Designing a nanobody against a GYD domain-containing protein

How does a binder grip a surface that mixes oily side chains with acids? This site, on a GYD domain-containing protein from Alphaproteobacteria, spans helices, strands and loops where aromatic and aliphatic residues lie near aspartates. Burying the former is generally favorable, while covering the latter costs them their water.

Target sequence: MSTYWITFRIHDSGNSQERRDDLYAAINDISTMWWVEPTSFIVFESSESADTIAAKAKAAIRPSVDIVLLGMTEFKTARLIGAAVDHDIDQLIPFLKRV

Starting nanobody: QVQLQESGGGLVQAGGSLRLSCAASEHDDSINVLGWFRQAPGKEREFVAAIDLKRDTTYYADSVKGRFTISRDNAKRTQYLQMSSLKPEDTAVYYCAAGRIAFFPDEEDYYDYWGQGTQVTVSS

The predicted pose of the binder on its target:
């Protein structure tokens, strides 16, 4: 199990709403826990590899116009600022400090 | 294409109980959330309850917490809404729903399949 994050921008053309929903569904399908309070940003836990997750995300979008950036938390440093109420983020990122 | 059908609605006295059922016409492995919504006359449709199929976590609108229970029976492809301590304010058409995205269980826009609705009327 690893913690990942994605951020994305779905170009506002064609079937953009369908592509955005397909991306959410693809990440949900392989996730065991998630945090989605910020727009266009998902922190999630998955047993899948980064390459597998990236392939699923790519299949959901139009890579010629859409953007997805996928990463992992490797440096054990995180700060959360503001009115977040979904405490699943504390389980996903246990070294998180609220400031 | 999954089709959903509600049953179990009807007339019940305040303080009573009712169980709604919602059967799916076929299995769909991409479904990650099951939900119930309701619409009273002249009002917008509102969230009632949901169950996240991956985490087996339930969600309830504040107005129904402690009185309603969502559950499911995968073998029968059926979800249930057990309603207790019913109030006249619970009078509405109740819709079952299912979707691929469990991230936003109280947002109807993320549900892909909907039933036709069943009327629940709670008399004083």
């Amino acid at each position: 199990m690893s913690t990942y994050w994605i951020t994305f921008r779905i170009h506002d053309s064609g079937n953009s709403q369908e592509r955005r929903d397909d991306l959410y569904a693809a990440i949900n399908d392989i996730s065991t826990m998630w945090w989605v309070e910020p727009t266009s940003f998902i922190v999630f836990e998955s047993s899948e590899s980064a390459d597998t997750i990236a392939a699923k995300a790519k299949a959901a979008i139009r890579p010629s116009v859409d953007i997805v950036l996928l990463g992992m938390t490797e440096f054990k440093t995180a700060r959360l600022i503001g009115a977040a109420v979904d405490h699943d983020i504390d389980q996903l990122i246990p070294f998180l400090k609220r400031v | 294409q999954v089709q959903l059908q509600e049953s179990g609605g009807g007339l019940v006295q305040a303080g009573g109980s009712l169980r709604l059922s919602c059967a799916a016409s076929e299995h769909d492995d991409s479904i990650n959330v099951l939900g119930w919504f309701r619409q009273a006359p002249g009002k917008e449709r509102e969230f009632v309850a949901a169950i996240d199929l991956k985490r087996d976590t339930t969600y309830y609108a504040d107005s129904v917490k402690g009185r309603f229970t969502i559950s499911r029976d995968n073998a029968k492809r059926t979800q249930y809404l057990q309603m207790s301590s019913l109030k006249p304010e619970d009078t509405a058409v109740y819709y079952c729903a299912a979707g691929r995205i469990a991230f936003f269980p109280d947002e109807e826009d993320y549900y892909d399949y909907w039933g036709q609705g069943t009327q629940v009327t709670v008399s004083s």

All structures and binding changes here are computed predictions, not laboratory observations. Residues are numbered sequentially along each chain, without an antibody numbering scheme. Each step is compared with the working design, the best so far, and all substitutions are in the nanobody, whose binding loops are CDR1, CDR2 and CDR3.

Step 1. Problem: Is A102P predicted to be a gain-of-affinity substitution? Solution: No, predicted affinity falls sharply. Ala102 in CDR3 rests against target Trp34 and hydrogen-bonds through its backbone to target Asn28. The variant has no reliable binding pose. Proline lacks an amide hydrogen and restricts the backbone, either of which could disrupt this arrangement.

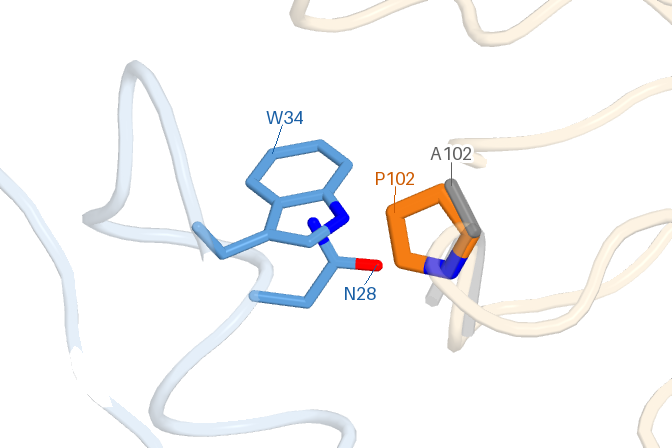
A102P overlaid on the earlier pose near Asn28 and Trp34, with the old side chain gray, the new one orange and target residues blue. Dashes in these pictures mark polar contacts in a single prediction; the text follows the consensus of the predictions, so the two can differ.

Step 2. Problem: Is weaker binding predicted for the D29E variant? Solution: No, comparable binding is predicted. The nanobody's Asp29, in CDR1, only grazes the target's own Asp29, and the longer glutamate makes no lasting contact. Nanobody Asn32 gains a hydrogen bond to target Asp29, without evident benefit. The working design stays unchanged.

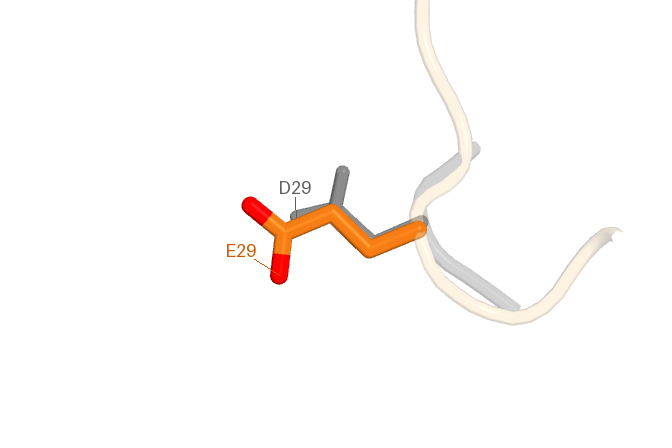
D29E, with no target residue close enough to draw.

Step 3. Problem: Is F103Y/F104Y bad news for predicted binding? Solution: Yes, it suffers badly. In CDR3, Phe103 nestles among target Tyr24, Ile27, Asn28, Trp34, Val36 and Ile42, while Phe104 covers Tyr24 and Val36. With two tyrosines, no dependable pose emerges. Hydroxyls may be hard to accommodate on this largely nonpolar patch, though either change could be responsible.

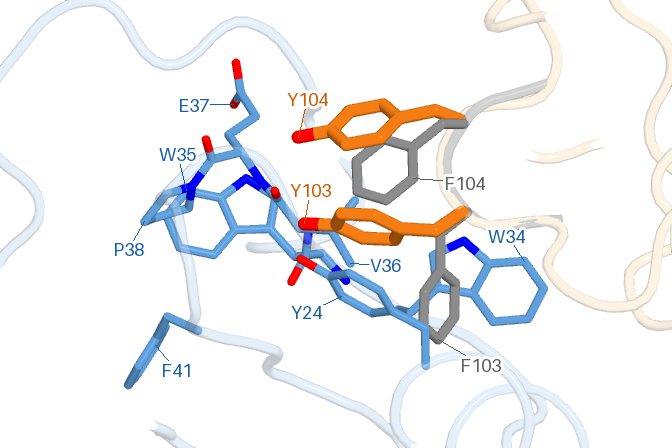
F103Y/F104Y overlaid on the earlier pose near target Tyr24, Trp34 and Val36.

Step 4. Problem: Does F103S/F104W raise computed affinity? Solution: No, computed affinity drops steeply, and the complex becomes uncertain. Serine is too small and polar to replace the ring at 103, which plausibly leaves a cavity. The larger ring at 104 cannot be judged separately here.

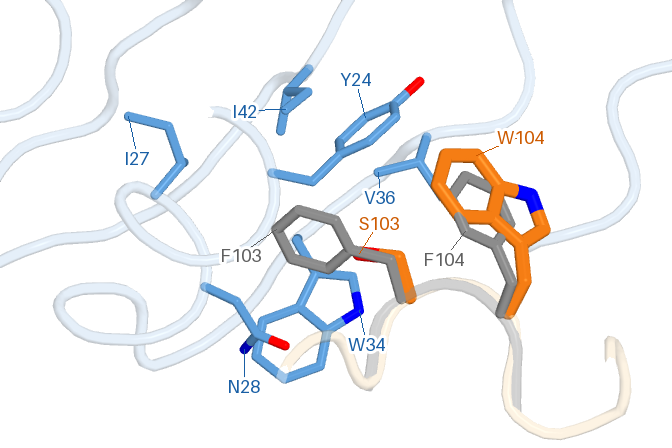
F103S/F104W overlaid on the earlier pose near target Tyr24, Ile27, Val36 and Ile42.

Step 5. Problem: Should the N32Y/A102S variant be expected to bind less well? Solution: No, similar binding is expected. In CDR1, Asn32 lies against target Asn28, whereas Tyr32 touches and hydrogen-bonds to target Asp29. Ser102 keeps the backbone bond to Asn28 and adds a second bond, but gives up the Trp34 contact. Nanobody Lys54 gains bonds to the backbone of target Asn28 and Ser31, while Arg55 leaves target Thr32. Gains and losses may cancel, and neither substitution is carried forward.

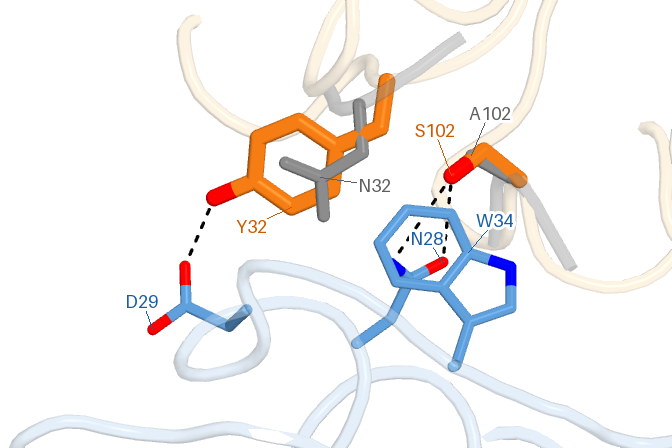
N32Y/A102S with target Asn28, Asp29 and Trp34.

Step 6. Problem: Does R55Y/A102I spell trouble for modelled binding? Solution: Yes, serious trouble. Arg55 in CDR2 lies along target Thr32 and Trp34 and forms a salt bridge with Asp88. Tyrosine cannot supply that charge, and branched isoleucine may crowd position 102. Either could explain why the variant has no convincing pose.

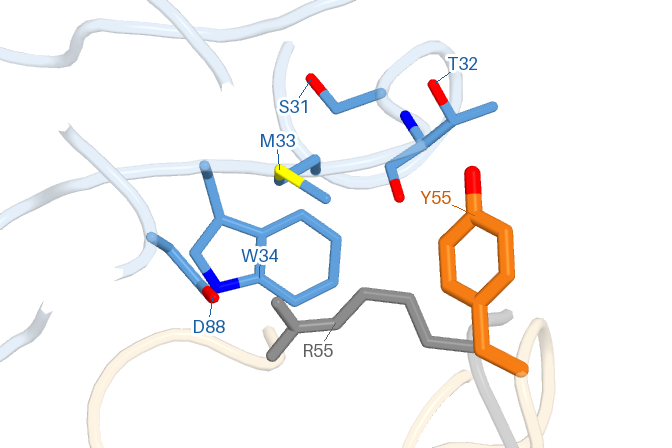
R55Y overlaid on the earlier pose near target Thr32, Trp34 and Asp88.

Step 7. Problem: Is A102M/F103I a gain for predicted affinity? Solution: No, it is a large loss, with no trustworthy pose. Both new residues are hydrophobic, but shape probably matters too: methionine needs more room than alanine beside target Trp34, and isoleucine cannot reproduce phenylalanine's flat face.

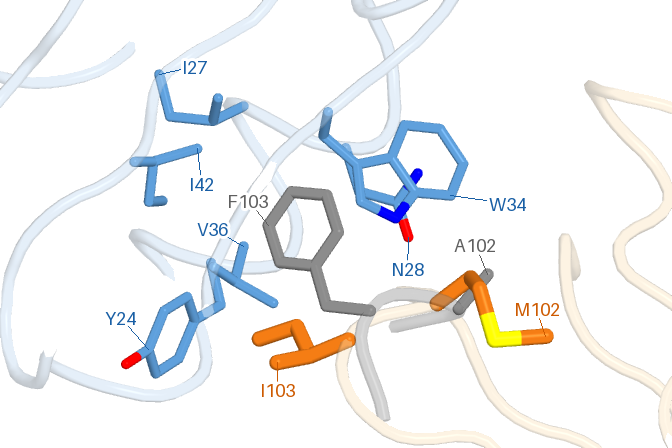
A102M/F103I overlaid on the earlier pose near target Tyr24, Asn28 and Trp34.

Step 8. Problem: Is poorer binding expected from F103Y alone? Solution: Yes, far poorer binding is expected. This isolates one change from step 3, and a single added hydroxyl suffices to unsettle the modelled complex. The pocket lined by target Ile27, Val36 and Ile42 probably lacks space or a polar partner for it.

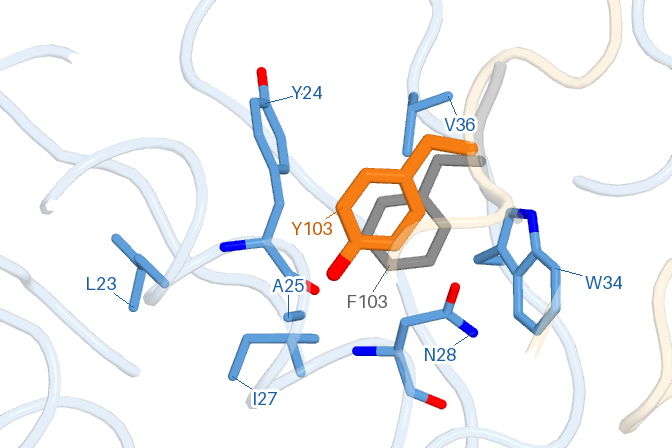
F103Y overlaid on the earlier pose near target Tyr24, Ile27, Trp34 and Val36.

Step 9. Problem: Is K54V bad news for computed binding? Solution: Yes, it weakens. Lys54 in CDR2 lies against target Asp29 and hydrogen-bonds to its backbone. Valine has neither the reach nor the amino group for this, which may be why the variant's placement is uncertain.

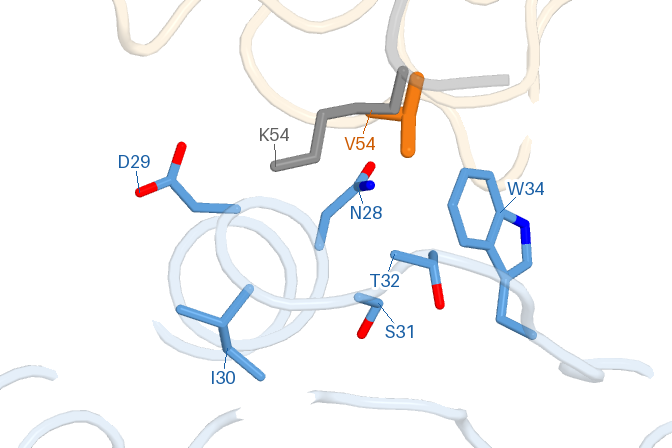
K54V with target Asn28, Asp29 and Ser31.

Step 10. Problem: Does K54D/A102F improve predicted affinity? Solution: No, the prediction is much worse, and no pose is dependable. Aspartate puts a negative charge near target Asp29, inviting repulsion, while phenylalanine adds considerable bulk beside Asn28 and Trp34. Their separate effects remain unresolved.

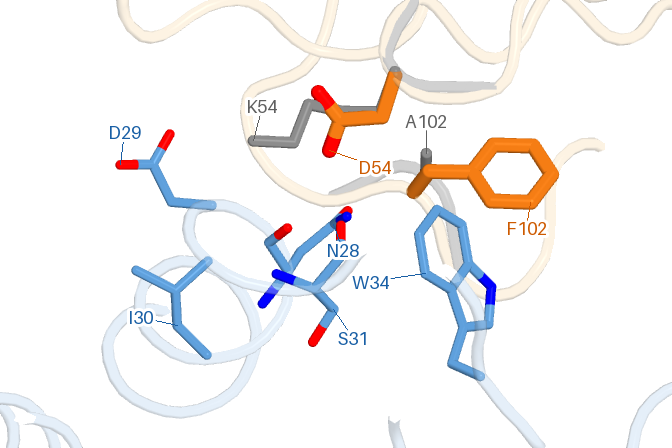
K54D/A102F overlaid on the earlier pose near target Asn28, Asp29 and Trp34.

Step 11. Problem: Is the R55A/F103L variant expected to bind more weakly? Solution: Yes, much more weakly, with no reliable pose. Alanine cannot form the salt bridge to target Asp88, and leucine probably fills the pocket at 103 less completely than a ring. Two parts of the interface are altered at once, so neither can be singled out.

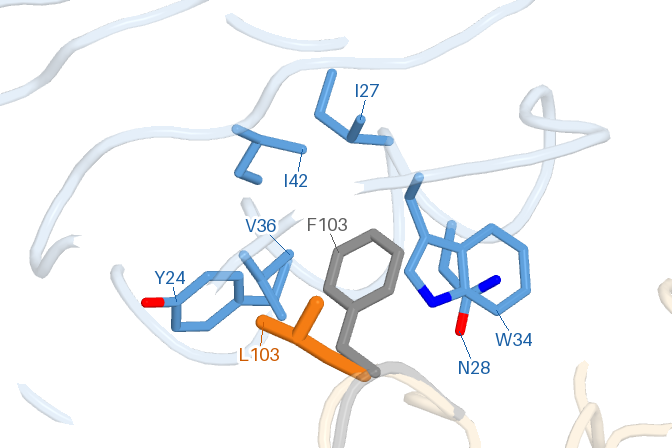
F103L overlaid on the earlier pose near target Tyr24, Ile27, Trp34 and Ile42.

Step 12. Problem: Does I101Q/Y110E hurt modelled binding? Solution: Yes, severely. In CDR3, Ile101 sits on the target helix at Asp21, Tyr24 and Ala25, and Tyr110 also leans on Tyr24. The variant finds no convincing pose, perhaps because polar side chains replace this hydrophobic cover and add an acid near an already acidic helix.

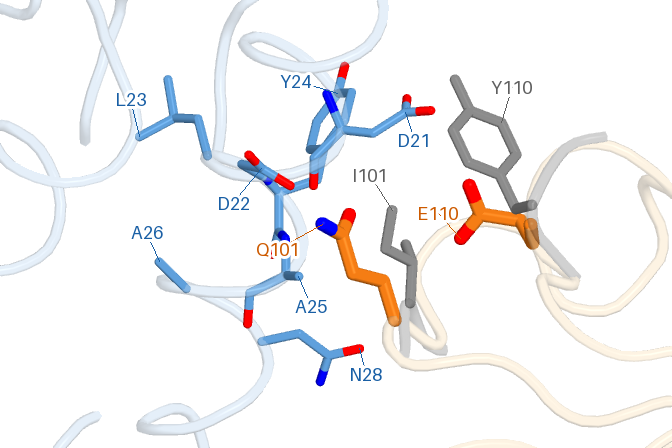
I101Q/Y110E overlaid on the earlier pose near target Asp21, Tyr24 and Ala25.

Step 13. Problem: Is A102H/F104M predicted to gain affinity? Solution: No, it is predicted to lose a great deal, and its pose is uncertain. Histidine is another bulky replacement for Ala102, while flexible methionine removes the ring over target Tyr24 and Val36. Crowding, lost aromatic contact or both may be responsible.

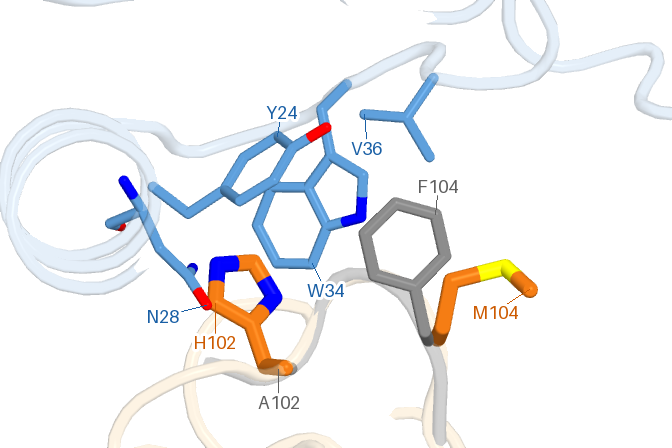
A102H/F104M overlaid on the earlier pose near target Tyr24, Asn28, Trp34 and Val36.

Step 14. Problem: Is weaker binding predicted for the D109R variant? Solution: No, better binding is predicted. Asp109 in CDR3 has no stable contact with the target. Arg109 reaches the helix, touching Gln17 and forming a salt bridge with Asp21. Turning an unengaged acid into a complementary charge apparently outweighs the loss of nanobody Arg55's contact with target Thr32. D109R enters the working design.

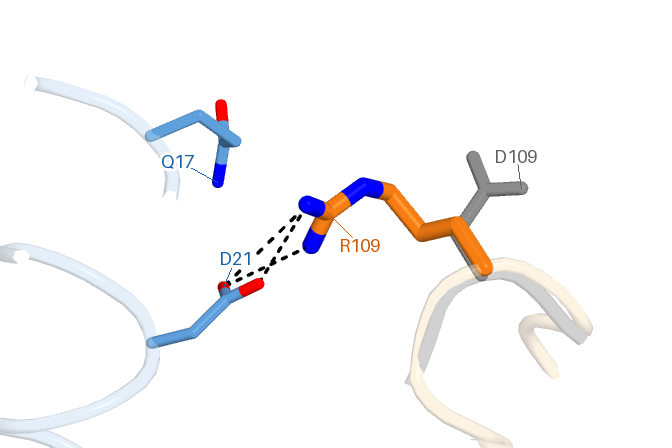
D109R with target Gln17 and Asp21.

Step 15. Problem: Is F103Q/F104L bad news for predicted binding? Solution: Yes, very bad news, and no pose can be trusted. Both rings against target Tyr24 and Val36 disappear. Polar glutamine seems poorly suited to the pocket at 103, although leucine may share the blame.

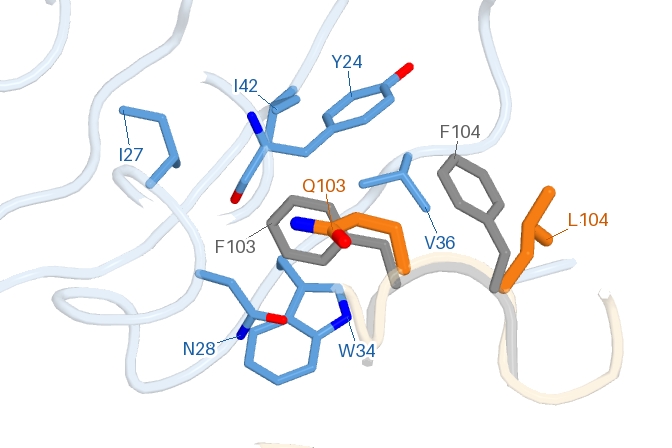
F103Q/F104L overlaid on the earlier pose near target Tyr24, Ile27, Trp34 and Val36.

Step 16. Problem: Does R55S/R100Y increase computed affinity? Solution: No, it greatly reduces computed affinity. Arg100 in CDR3 pairs with target Asp22 and touches Ala25, while Arg55 pairs with Asp88 and touches Trp34. Neutral replacements forfeit both salt bridges, a likely reason that the variant has no settled pose.

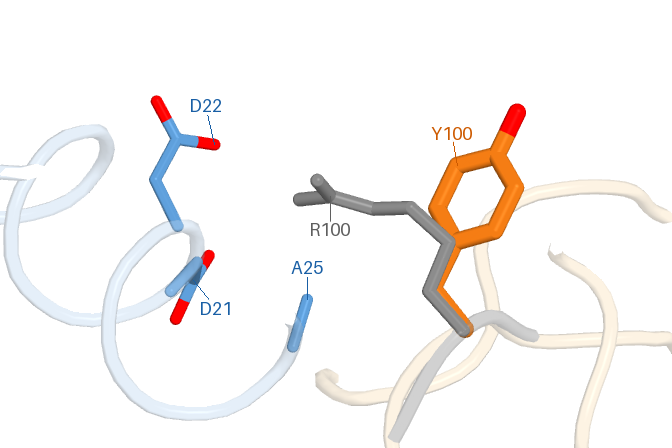
R100Y overlaid on the earlier pose near target Asp21, Asp22 and Ala25.

Step 17. Problem: Should one expect A102S/F104W to bind less well? Solution: No, stronger binding is expected. As in step 5, Ser102 trades contact with target Trp34 for an extra hydrogen bond to Asn28. Trp104 meets the same target Tyr24 and Val36 as phenylalanine, with a broader ring, and nanobody Lys54 settles against target Asp29. Neither substitution is tested alone, so the credit belongs to the pair, and both are kept. Tryptophan's acceptability here suggests that Ser103 was the main difficulty in step 4.

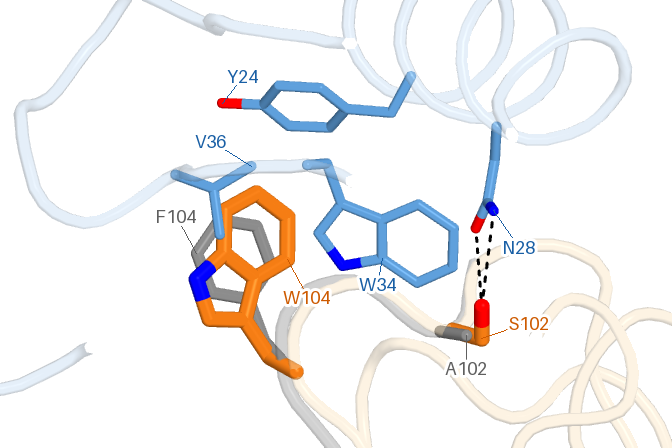
A102S/F104W with target Tyr24, Asn28, Trp34 and Val36.

Step 18. Problem: Does D52Q/T57R spell trouble for modelled binding? Solution: No, modelled binding improves. In CDR2, Gln52 keeps Asp52's contact with target Trp34 while shedding a negative charge. Thr57 has no steady partner, but Arg57 forms a salt bridge with target Asp88. Nanobody Asn32 and Arg55 also gain contacts with target Asn28 and Met33, respectively. Better charge matching is a plausible explanation for the pair's effect, and both are kept.

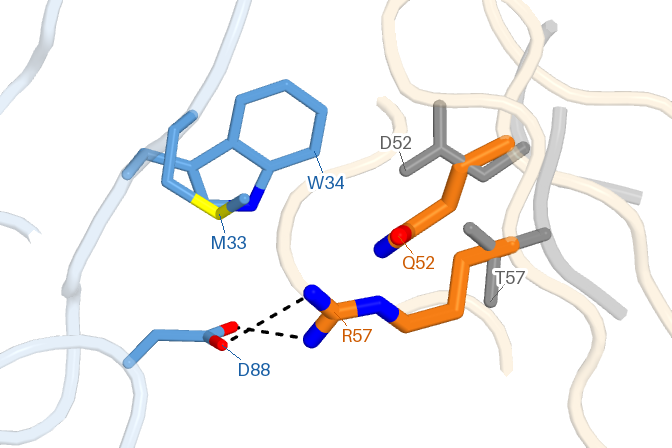
D52Q/T57R with target Met33, Trp34 and Asp88.

The best design overall carries D52Q/T57R/A102S/F104W/D109R. It is predicted to bind far better than the starting nanobody, and its interface is modelled with confidence.

Final nanobody: QVQLQESGGGLVQAGGSLRLSCAASEHDDSINVLGWFRQAPGKEREFVAAIQLKRDRTYYADSVKGRFTISRDNAKRTQYLQMSSLKPEDTAVYYCAAGRISFWPDEERYYDYWGQGTQVTVSS

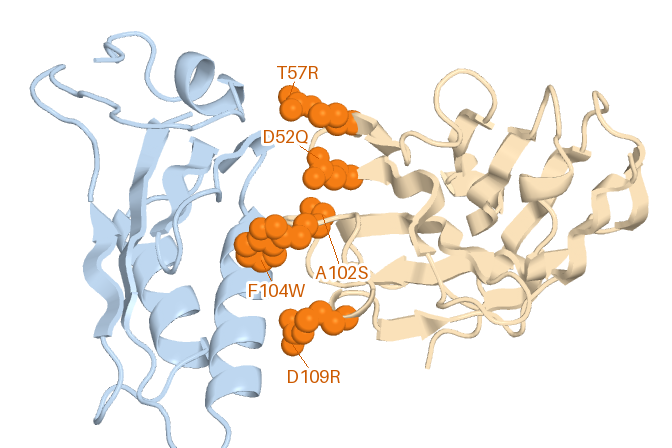
The final complex, with the target pale blue, the nanobody pale orange and side chains that differ from the start as orange spheres.

What does this target want from a binder? The predictions favor a closely fitted hydrophobic center in CDR3: phenylalanine at 103 in the pocket between helix and strands, phenylalanine or tryptophan at 104 over target Tyr24 and Val36, and Ile101 along the helix. Position 102 appears to need a small residue, alanine or serine, that preserves the backbone bond to target Asn28.

Around that center, the predictions favor long, positive side chains facing the target's aspartates: Arg109 at Asp21, Arg100 at Asp22, Lys54 at Asp29, and Arg55 and Arg57 at Asp88, with neutral Gln52 beside target Trp34. They argue against proline or bulk at 102, replacing Phe103 even with tyrosine, and removing those positive charges. Much of this evidence comes from paired substitutions, so the case is clearest for the changes tested alone: avoid A102P, F103Y and K54V, and keep D109R.